**Supplementary Note: Stepwise residue replacements in an 82-residue minibinder against a Streptococcus cytosolic protein**

Target, a cytosolic protein from Streptococcus (possibly one domain of it): MTLSTQNIKRQGNKIAKLLPHIEIIQQLSKALLLADNSGADSTVLHHQMKQAFSVIFEMTDQAYQELDQIACKLINCDDKELEVITQHER

Starting design of the binder: MEELGPSEELDLAIKIAKVHMNLVRIEMGLPSDVPKKSPEELKEFFETIDVMIERAEAKGGDMTLYAEQLKEARAKLKKAFQ

In silico complex, binder last:
Amino acid sequence: MTLSTQNIKRQGNKIAKLLPHIEIIQQLSKALLLADNSGADSTVLHHQMKQAFSVIFEMTDQAYQELDQIACKLINCDDKELEVITQHER
Amino acid sequence: MEELGPSEELDLAIKIAKVHMNLVRIEMGLPSDVPKKSPEELKEFFETIDVMIERAEAKGGDMTLYAEQLKEARAKLKKAFQ
């Protein structure tokens, strides 16, 4: 492993900050199902659903972009540097 | 009358999600419109968060987790804008 302990912890902290996105989406989904099953006014519910799905899209898009960058740092840069260094030095 | 109906609970959950998304964005250094707010708009923003926390705590259940997350994020955000 060529990554420092500090760098690994930094990536872990970024992941931990994204976990609330998942929790909020779960709770929002529960609230949507409850409102739909309760016979809420369809016009109000339709508006609320548009807002809810817009928020879900923004949250998932942001989390995906951050997770992609984290994965790239952990998989591509570290492994390639380690393999090149150890093989070419000898 | 402190009990929220399903439609009001959904409305609260949507508002909480929007605020929390922006708080997480700011904490991570990502784009957010919160830093562009005037001092008056920031005051209203924080007061709105306080109302959301109060309403989530009054509802209880799963909403209590939202309230605790909002309190923590609010404290971090307020330090960043002092």

The structures and the effects on binding given here are all computed: they are reasonable estimates from a structure prediction model, and none has been measured.

1. The first step made a single replacement, T64G, in helix 3 of the starting design, which served as the first parent sequence. It was predicted to leave the stability of the complex essentially unchanged. Neither the threonine nor the glycine had a lasting contact with the target, so a neutral result is unsurprising: the position appears to lie outside the interface. The parent sequence was kept.

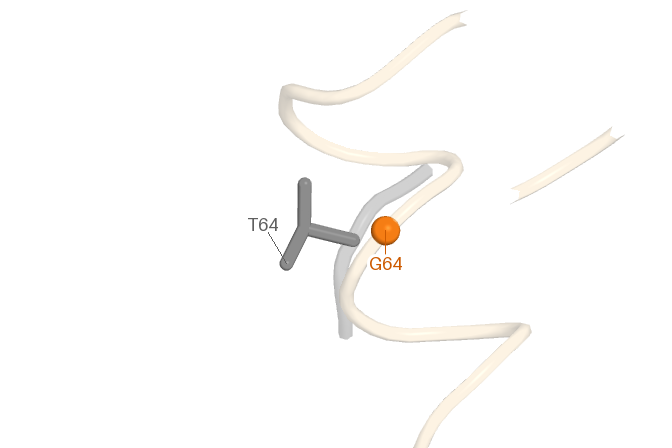
Close-up of T64G, with the old side chain in gray and the new one in orange; no target residue (blue in these views) is close enough to be drawn. Only one of the repeated predictions is pictured each time, with dashes for its possible hydrogen bonds; the text follows the consensus of the predictions, so the two can differ.

2. This step combined L10I/E27I, both in helix 1 of the binder. The pair was predicted to destabilize the complex strongly. In the parent sequence, L10 sat among the target's A31, L32, A35 and Q48, while E27 lay against the target's K17. The double variant was not placed on the target with confidence, so its new contacts cannot be read. Losing a negative charge beside K17 may have contributed, but the two replacements were not separated. The parent sequence was kept.

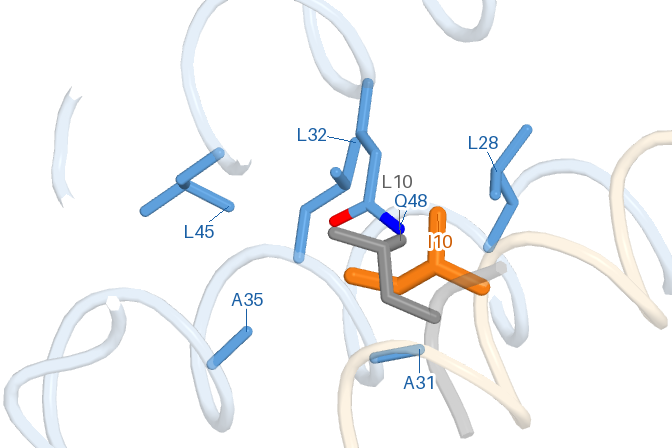
Close-up of L10I, with target residues L28, A31, L32, A35, L45 and Q48 drawn.

3. Q69R, in helix 3, was predicted to have no appreciable effect on the complex. The parent glutamine formed a hydrogen bond with the target's E23. The arginine formed a salt bridge with the same residue and also rested against the target's P20. Opposite charges suit each other here, yet the exchange of one polar contact for another brought no predicted gain. The parent sequence was kept.

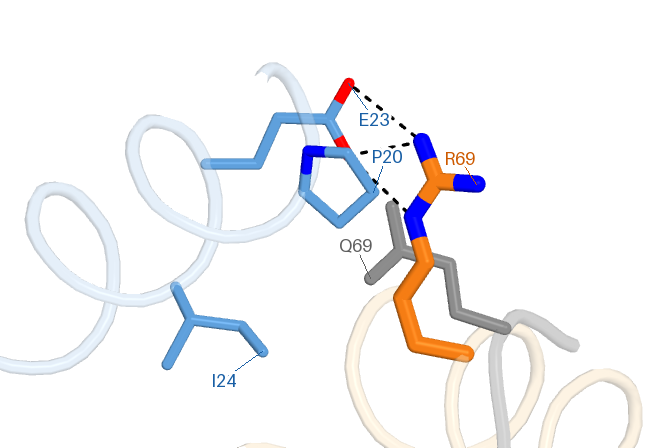
Close-up of Q69R, with target residues P20, E23 and I24 drawn.

4. Three replacements were made together, K18E/Y66I/Q69L, the first in helix 1 and the others in helix 3. Stability was again predicted to be about the same. E18 stayed against the target's V55, as K18 had. I66 kept the contacts of Y66 with the target's I24 and Q27 but lost its side-chain hydrogen bonds to the backbone of I24 and L28. L69 gave up the hydrogen bond to E23 and touched P20 and I24 instead. Nonpolar contact may have offset the lost polar contacts, although the individual effects are unknown. The parent sequence was kept.

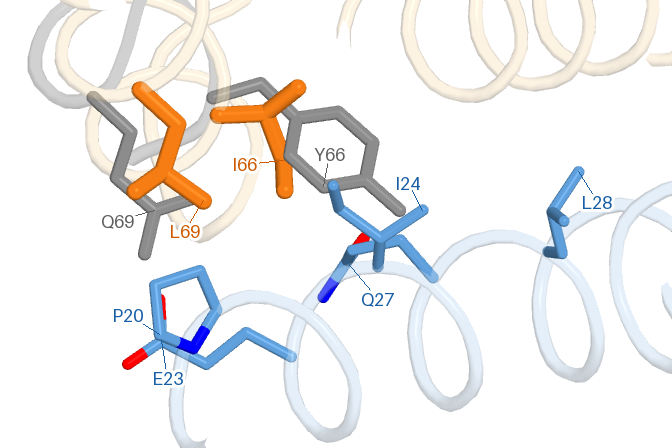
Close-up of Y66I and Q69L, with target residues P20, E23, I24, Q27 and L28 drawn.

5. With Q69M alone, the model predicted neither stabilization nor destabilization of note. The hydrogen bond from Q69 to the target's E23 disappeared, and M69 lay against the target's I24. Nearby, the binder's Y66 lost its hydrogen bond to the backbone of L28. A nonpolar side chain is a reasonable partner for I24, which may have compensated for the lost polar contacts. The parent sequence was kept.

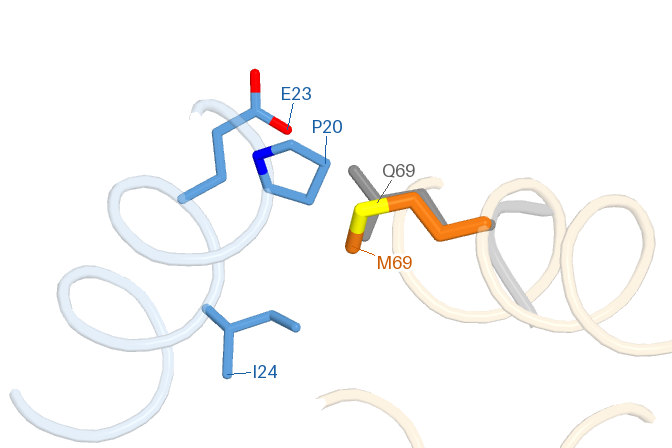
Close-up of Q69M, with target residues P20, E23 and I24 drawn.

6. L10N/M21H, two replacements in helix 1, were predicted to be strongly destabilizing. Before the change, L10 occupied the largely nonpolar surface made by the target's A31, L32 and A35, next to Q48, and M21 touched the target's E58 and M59. The model gave no reliable placement for the variant. Both new side chains are more polar than the old ones, a plausible handicap at these contacts, but the pair does not show which mattered more. The parent sequence was kept.

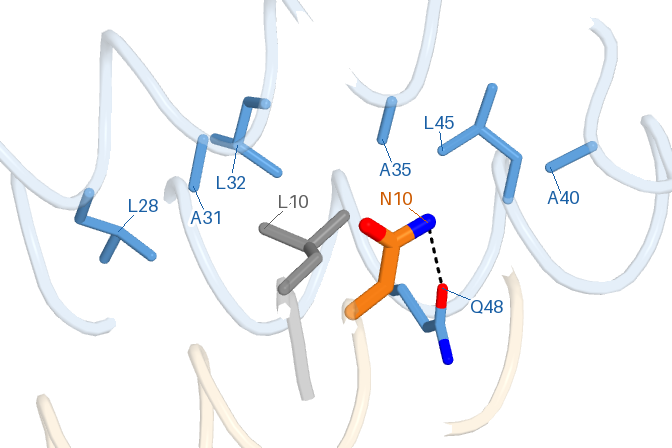
Close-up of L10N, with target residues L28, A31, L32, A35, A40, L45 and Q48 drawn.

7. The next step paired L10H in helix 1 with Y66T in helix 3. A strong destabilization of the complex was predicted. The parent L10 had the contacts described above, and Y66 touched the target's I24 and Q27 while hydrogen bonding to the backbone of I24 and L28. Neither new side chain could be assigned dependable contacts. Histidine is more polar than leucine and threonine is smaller than tyrosine, so either change could have weakened the fit. The parent sequence was kept.

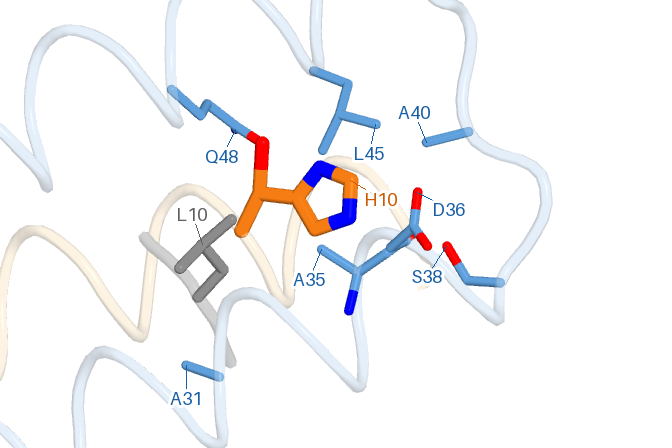
Close-up of L10H, with target residues A31, A35, D36, S38, A40, L45 and Q48 drawn.

8. L10E was made by itself, and the complex was predicted to be strongly destabilized. This isolates position 10: exchanging leucine for glutamate was enough to cost the model its confident placement of the binder. The likely reason is that a charged side chain is poorly suited to a site lined by the target's A31, L32 and A35. The parent sequence was kept.

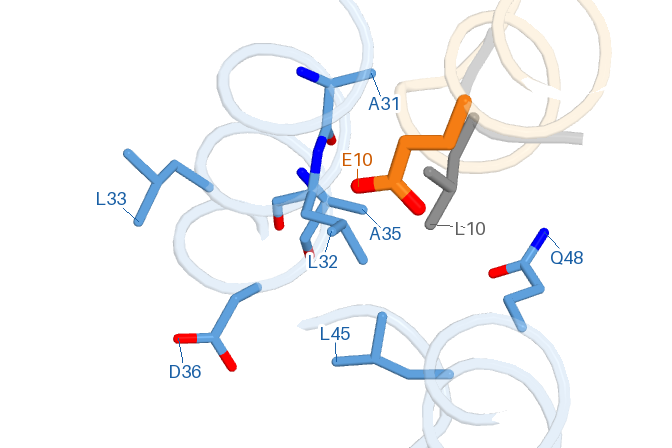
Close-up of L10E, with the variant laid onto the earlier design's pose and target residues A31, L32, L33, A35, D36, L45 and Q48 drawn.

9. L10V/I14N changed two helix 1 residues. The combination was predicted to destabilize the complex strongly. L10 had met A31, L32, A35 and Q48 of the target; I14 had met Q48, Q51 and A52. No trustworthy pose was obtained for the variant. Valine is smaller than leucine, and asparagine is more polar than isoleucine, so both replacements probably reduced nonpolar contact, in proportions that remain unknown. The parent sequence was kept.

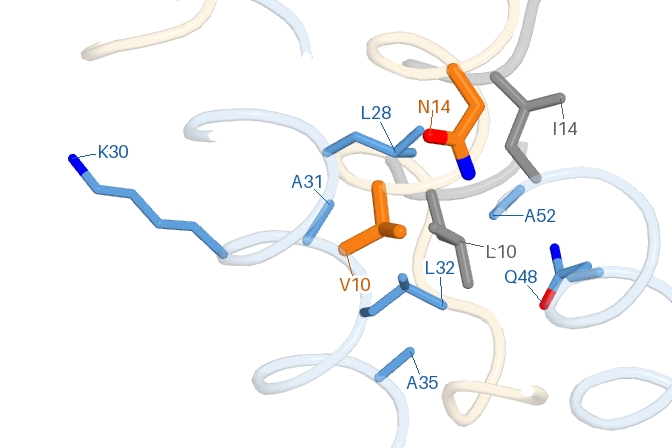
Close-up of L10V and I14N, with the variant laid onto the earlier design's pose and target residues L28, K30, A31, L32, A35, Q48 and A52 drawn.

10. E27Y, a single replacement near the end of helix 1, was predicted to stabilize the complex. E27 had touched only the target's K17, whereas Y27 reached N13, K14 and K17. Elsewhere, the binder's K59 gained a salt bridge with the target's E23, and H20 met H21. In exchange, D62 lost its salt bridge with K30, and Y66 lost its contacts with I24 and Q27. The larger tyrosine surface may account for part of the gain. E27Y was carried forward into the parent sequence.

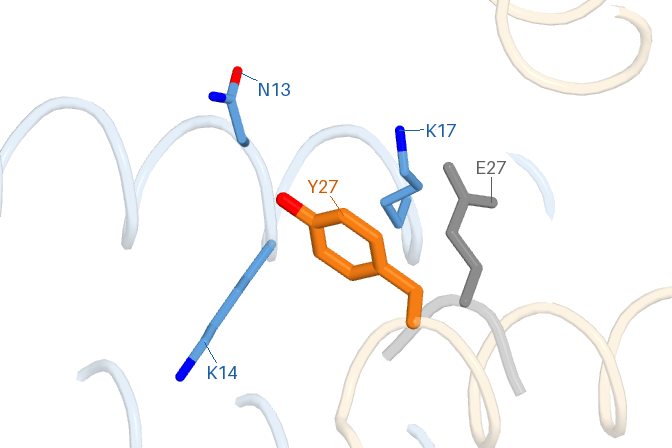
Close-up of E27Y, with target residues N13, K14 and K17 drawn.

11. M28K in helix 1 was combined with T64G in helix 3, and the pair was predicted to stabilize the complex. M28 had lain against the target's K14, L18 and E66; K28 formed a salt bridge with E66. Position 64 again had no lasting contact, and T64G alone had been neutral in the starting design, which points towards M28K and its attraction of opposite charges. Other contacts shifted as well: D62 met L19 and M63 met P20, while H20 left P20, V24 left H21 and Y27 left K14. Both replacements were carried forward.

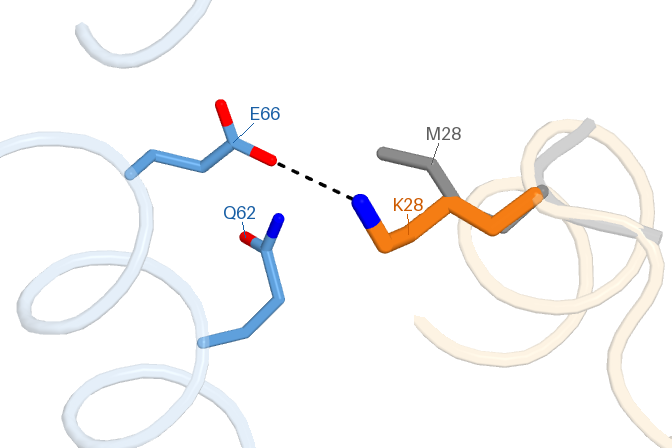
Close-up of M28K, with the old binder laid onto the new pose and target residues Q62 and E66 drawn.

12. I14T/K28S/D62E, two replacements in helix 1 and one in helix 3, were predicted to destabilize the complex strongly. I14 had rested firmly against the target's Q48, Q51 and A52; T14 made only marginal contact around them. S28 lost the salt bridge with E66, whereas E62 still met L19. The hydrogen bond between the binder's D11 and the target's Q48 also vanished. A smaller side chain at 14 and a missing charge at 28 are both plausible causes, and the step does not separate them. The parent sequence was kept.

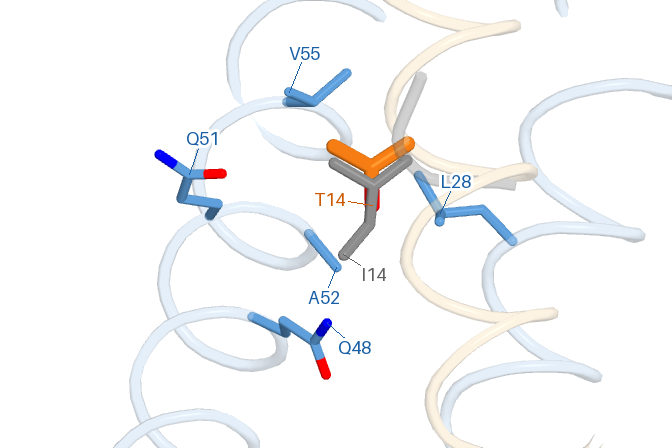
Close-up of I14T, with target residues L28, Q48, Q51, A52 and V55 drawn.

13. E57K, in helix 2, was predicted to make no real difference to stability. Neither the glutamate nor the lysine had a lasting contact with the target, which fits the neutral outcome despite the reversal of charge. The binder's Y27 gained a hydrogen bond to the target's K17, but with no predicted benefit overall. The parent sequence was kept.

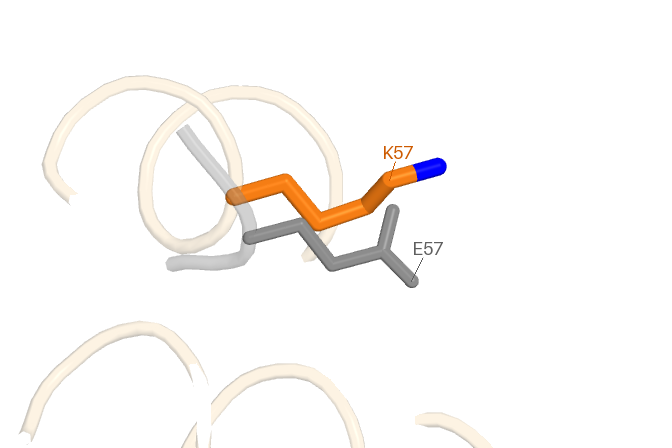
Close-up of E57K; no target residue is close enough to be drawn.

14. Y27E/D62S/Q69R returned position 27 to its original glutamate and changed two helix 3 residues. Together they were predicted to stabilize the complex. Y27 no longer had a lasting contact in the parent model, while E27 formed a salt bridge with the target's K17, an attraction of opposite charges that may have helped. S62 touched L19 more lightly than D62 had. R69 lay against K17, where Q69 had made only slight contact; because both are positively charged, that contact does not obviously explain a gain. The three effects were not isolated. All three replacements were carried forward.

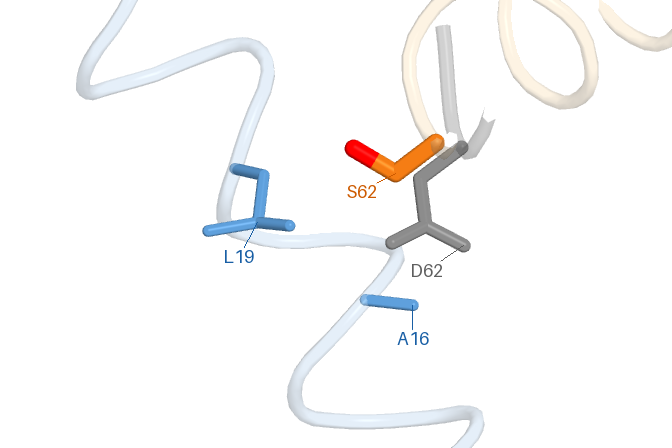
Close-up of D62S, with target residues A16 and L19 drawn.

15. P6A/M63I, one replacement at the start of helix 1 and one in helix 3, were predicted to destabilize the complex, though less severely than the most damaging steps. P6 had met the target's A35 and S38; A6 met L34 and A35. M63 had met P20 and E23; I63 met L19 and P20. Alanine is smaller than proline, which may have weakened the contact there, but most neighbors were merely exchanged, and the contacts do not settle the cause. The parent sequence was kept.

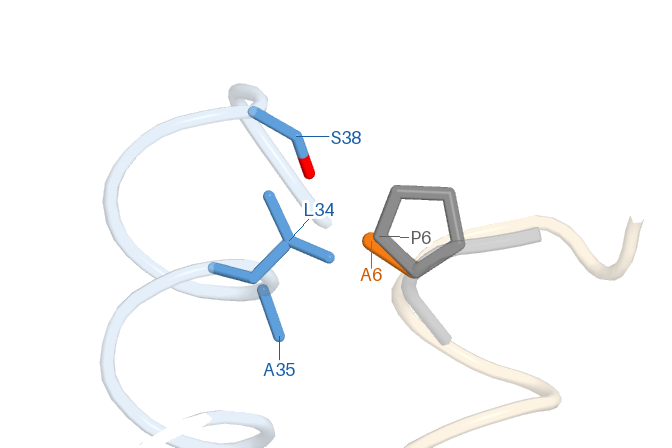
Close-up of P6A, with target residues L34, A35 and S38 drawn.

16. V24A, alone in helix 1, was predicted to be strongly destabilizing. V24 had rested against the target's Q62; A24 made only faint contact with H21 and Q62. Further along the helix, A13 lost L28, I16 lost I24 and A17 lost V55, while K18 and M21 gained V55 and K28 gained a hydrogen bond to Q62. The smaller alanine probably filled the site less well, although the direct contacts alone seem too few to explain so large an effect. The parent sequence was kept.

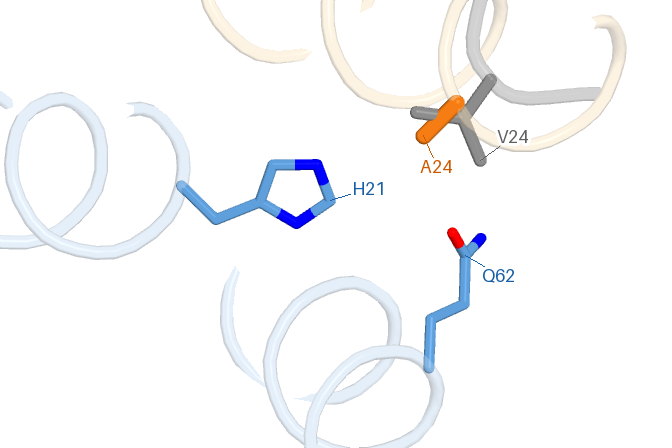
Close-up of V24A, with target residues H21 and Q62 drawn.

17. I14L/K18R, both conservative changes in helix 1, were nevertheless predicted to destabilize the complex strongly. L14 kept the contacts of I14 with the target's Q48, Q51 and A52 and added L28. R18 lost the hydrogen bond that K18 had made to Q51, leaving only light contact with Q51 and V55. L10 also lost A35, A13 lost L28 and I16 lost I24. The lost hydrogen bond may have contributed, but the contacts do not fully account for the size of the effect. The parent sequence was kept.

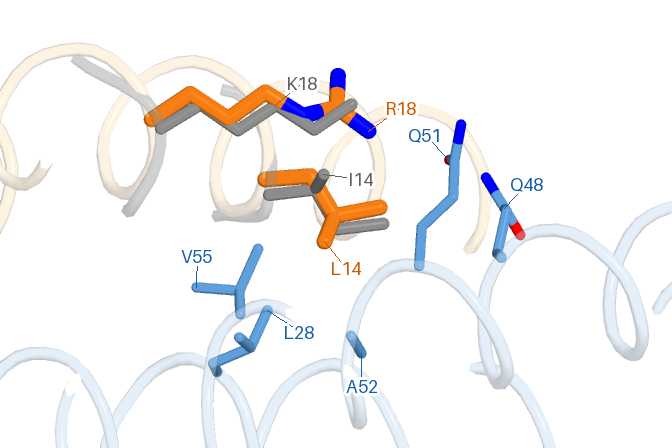
Close-up of I14L and K18R, with target residues L28, Q48, Q51, A52 and V55 drawn.

18. P6N/S7G/R69F, two replacements at the start of helix 1 and one in helix 3, were predicted to destabilize the complex strongly. N6 lost the contacts of P6 with the target's A35 and S38. G7 kept the backbone hydrogen bond to Q48 but, having no side chain to offer, lost the second one. F69 no longer touched K17, and L10 lost A35. Several contacts were therefore removed at once, and their separate costs are unknown. The parent sequence was kept.

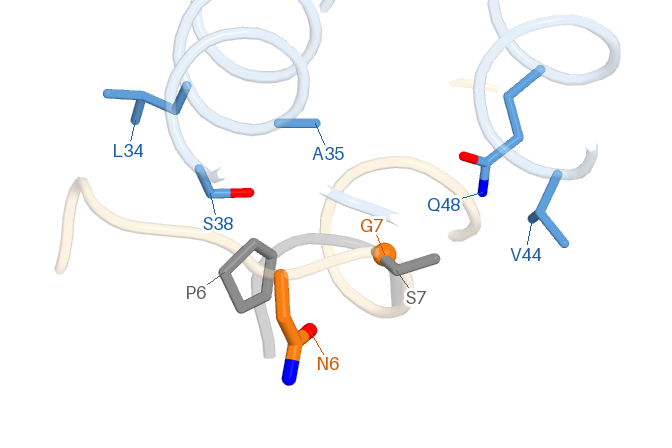
Close-up of P6N and S7G, with target residues L34, A35, S38, V44 and Q48 drawn.

19. E9D/D11G/I14Q changed three positions in helix 1, and a strong destabilization was predicted. D9 kept the slight contact of E9 with the target's A31. G11 could not replace the side-chain hydrogen bond of D11 to Q48. Q14 formed a hydrogen bond to the backbone of Q48 and still met Q48 and A52, but it lost Q51; S7 also lost its backbone hydrogen bond to Q48. The more polar glutamine may suit this site less well than isoleucine, though the step does not isolate it. The parent sequence was kept.

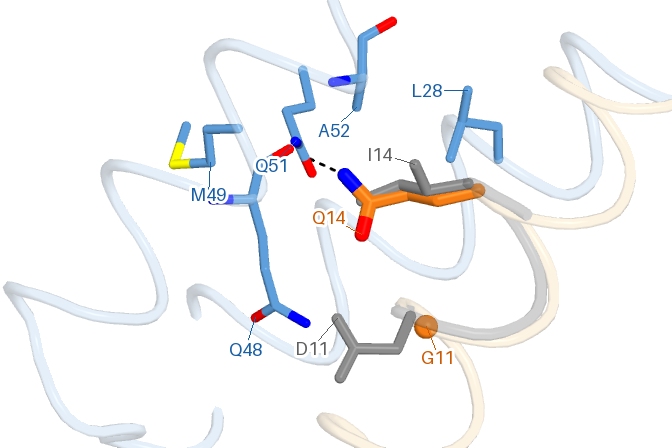
Close-up of I14Q and D11G, with target residues L28, Q48, M49, Q51 and A52 drawn.

The best design overall was therefore the product of step 14. It differs from the starting design by M28K/D62S/T64G/Q69R, with position 27 back at glutamate, and its complex is predicted to be strongly stabilized relative to the start.

Final design of the binder: MEELGPSEELDLAIKIAKVHMNLVRIEKGLPSDVPKKSPEELKEFFETIDVMIERAEAKGGSMGLYAERLKEARAKLKKAFQ

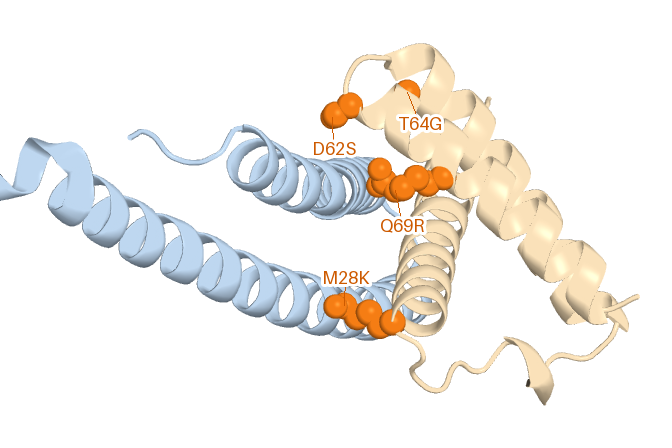
The whole final complex, with the target in pale blue, the binder in pale orange and the side chains that differ from the starting design as orange spheres.

**What this target wants from a binder**

The predictions favor a first helix that presents nonpolar side chains to the target's helices, with charged and polar residues placed to meet specific partners. Leucine at position 10, among A31, L32, A35 and Q48, is the clearest requirement. Glutamate alone was predicted to be strongly destabilizing, and isoleucine, valine, asparagine and histidine fared equally badly, though each came with another replacement. Isoleucine at 14, against Q48, Q51 and A52, also appears worth keeping: asparagine, threonine, leucine and glutamine all appeared in strongly destabilized variants, but never alone. Valine at 24 should not be cut down to alanine, a change tested by itself.

Charge matching is favored around this core. Lysine at 28 pairs with E66, and glutamate at 27 pairs with K17, although tyrosine at 27 was also predicted to help in an earlier background. The final model also pairs R25 with E58 and K59 with E23, but neither binder residue was varied. Proline at 6, and serine at 7 and aspartate at 11, which both hydrogen bond to Q48, are best retained; the evidence is weaker because their replacements were always combined with others.

Helix 3 is more forgiving. Position 69 accepted arginine, leucine or methionine without a predicted penalty in the starting background, and arginine belongs to the final design; phenylalanine appeared only in a destabilized combination. Serine at 62 also belongs to the final design, but its own effect is unknown. Positions 57 and 64 lack lasting target contacts and tolerated change, so they offer little direct leverage on binding. Above all, the predictions advise against placing charge at position 10, shrinking valine 24, or disturbing several helix 1 contacts at once.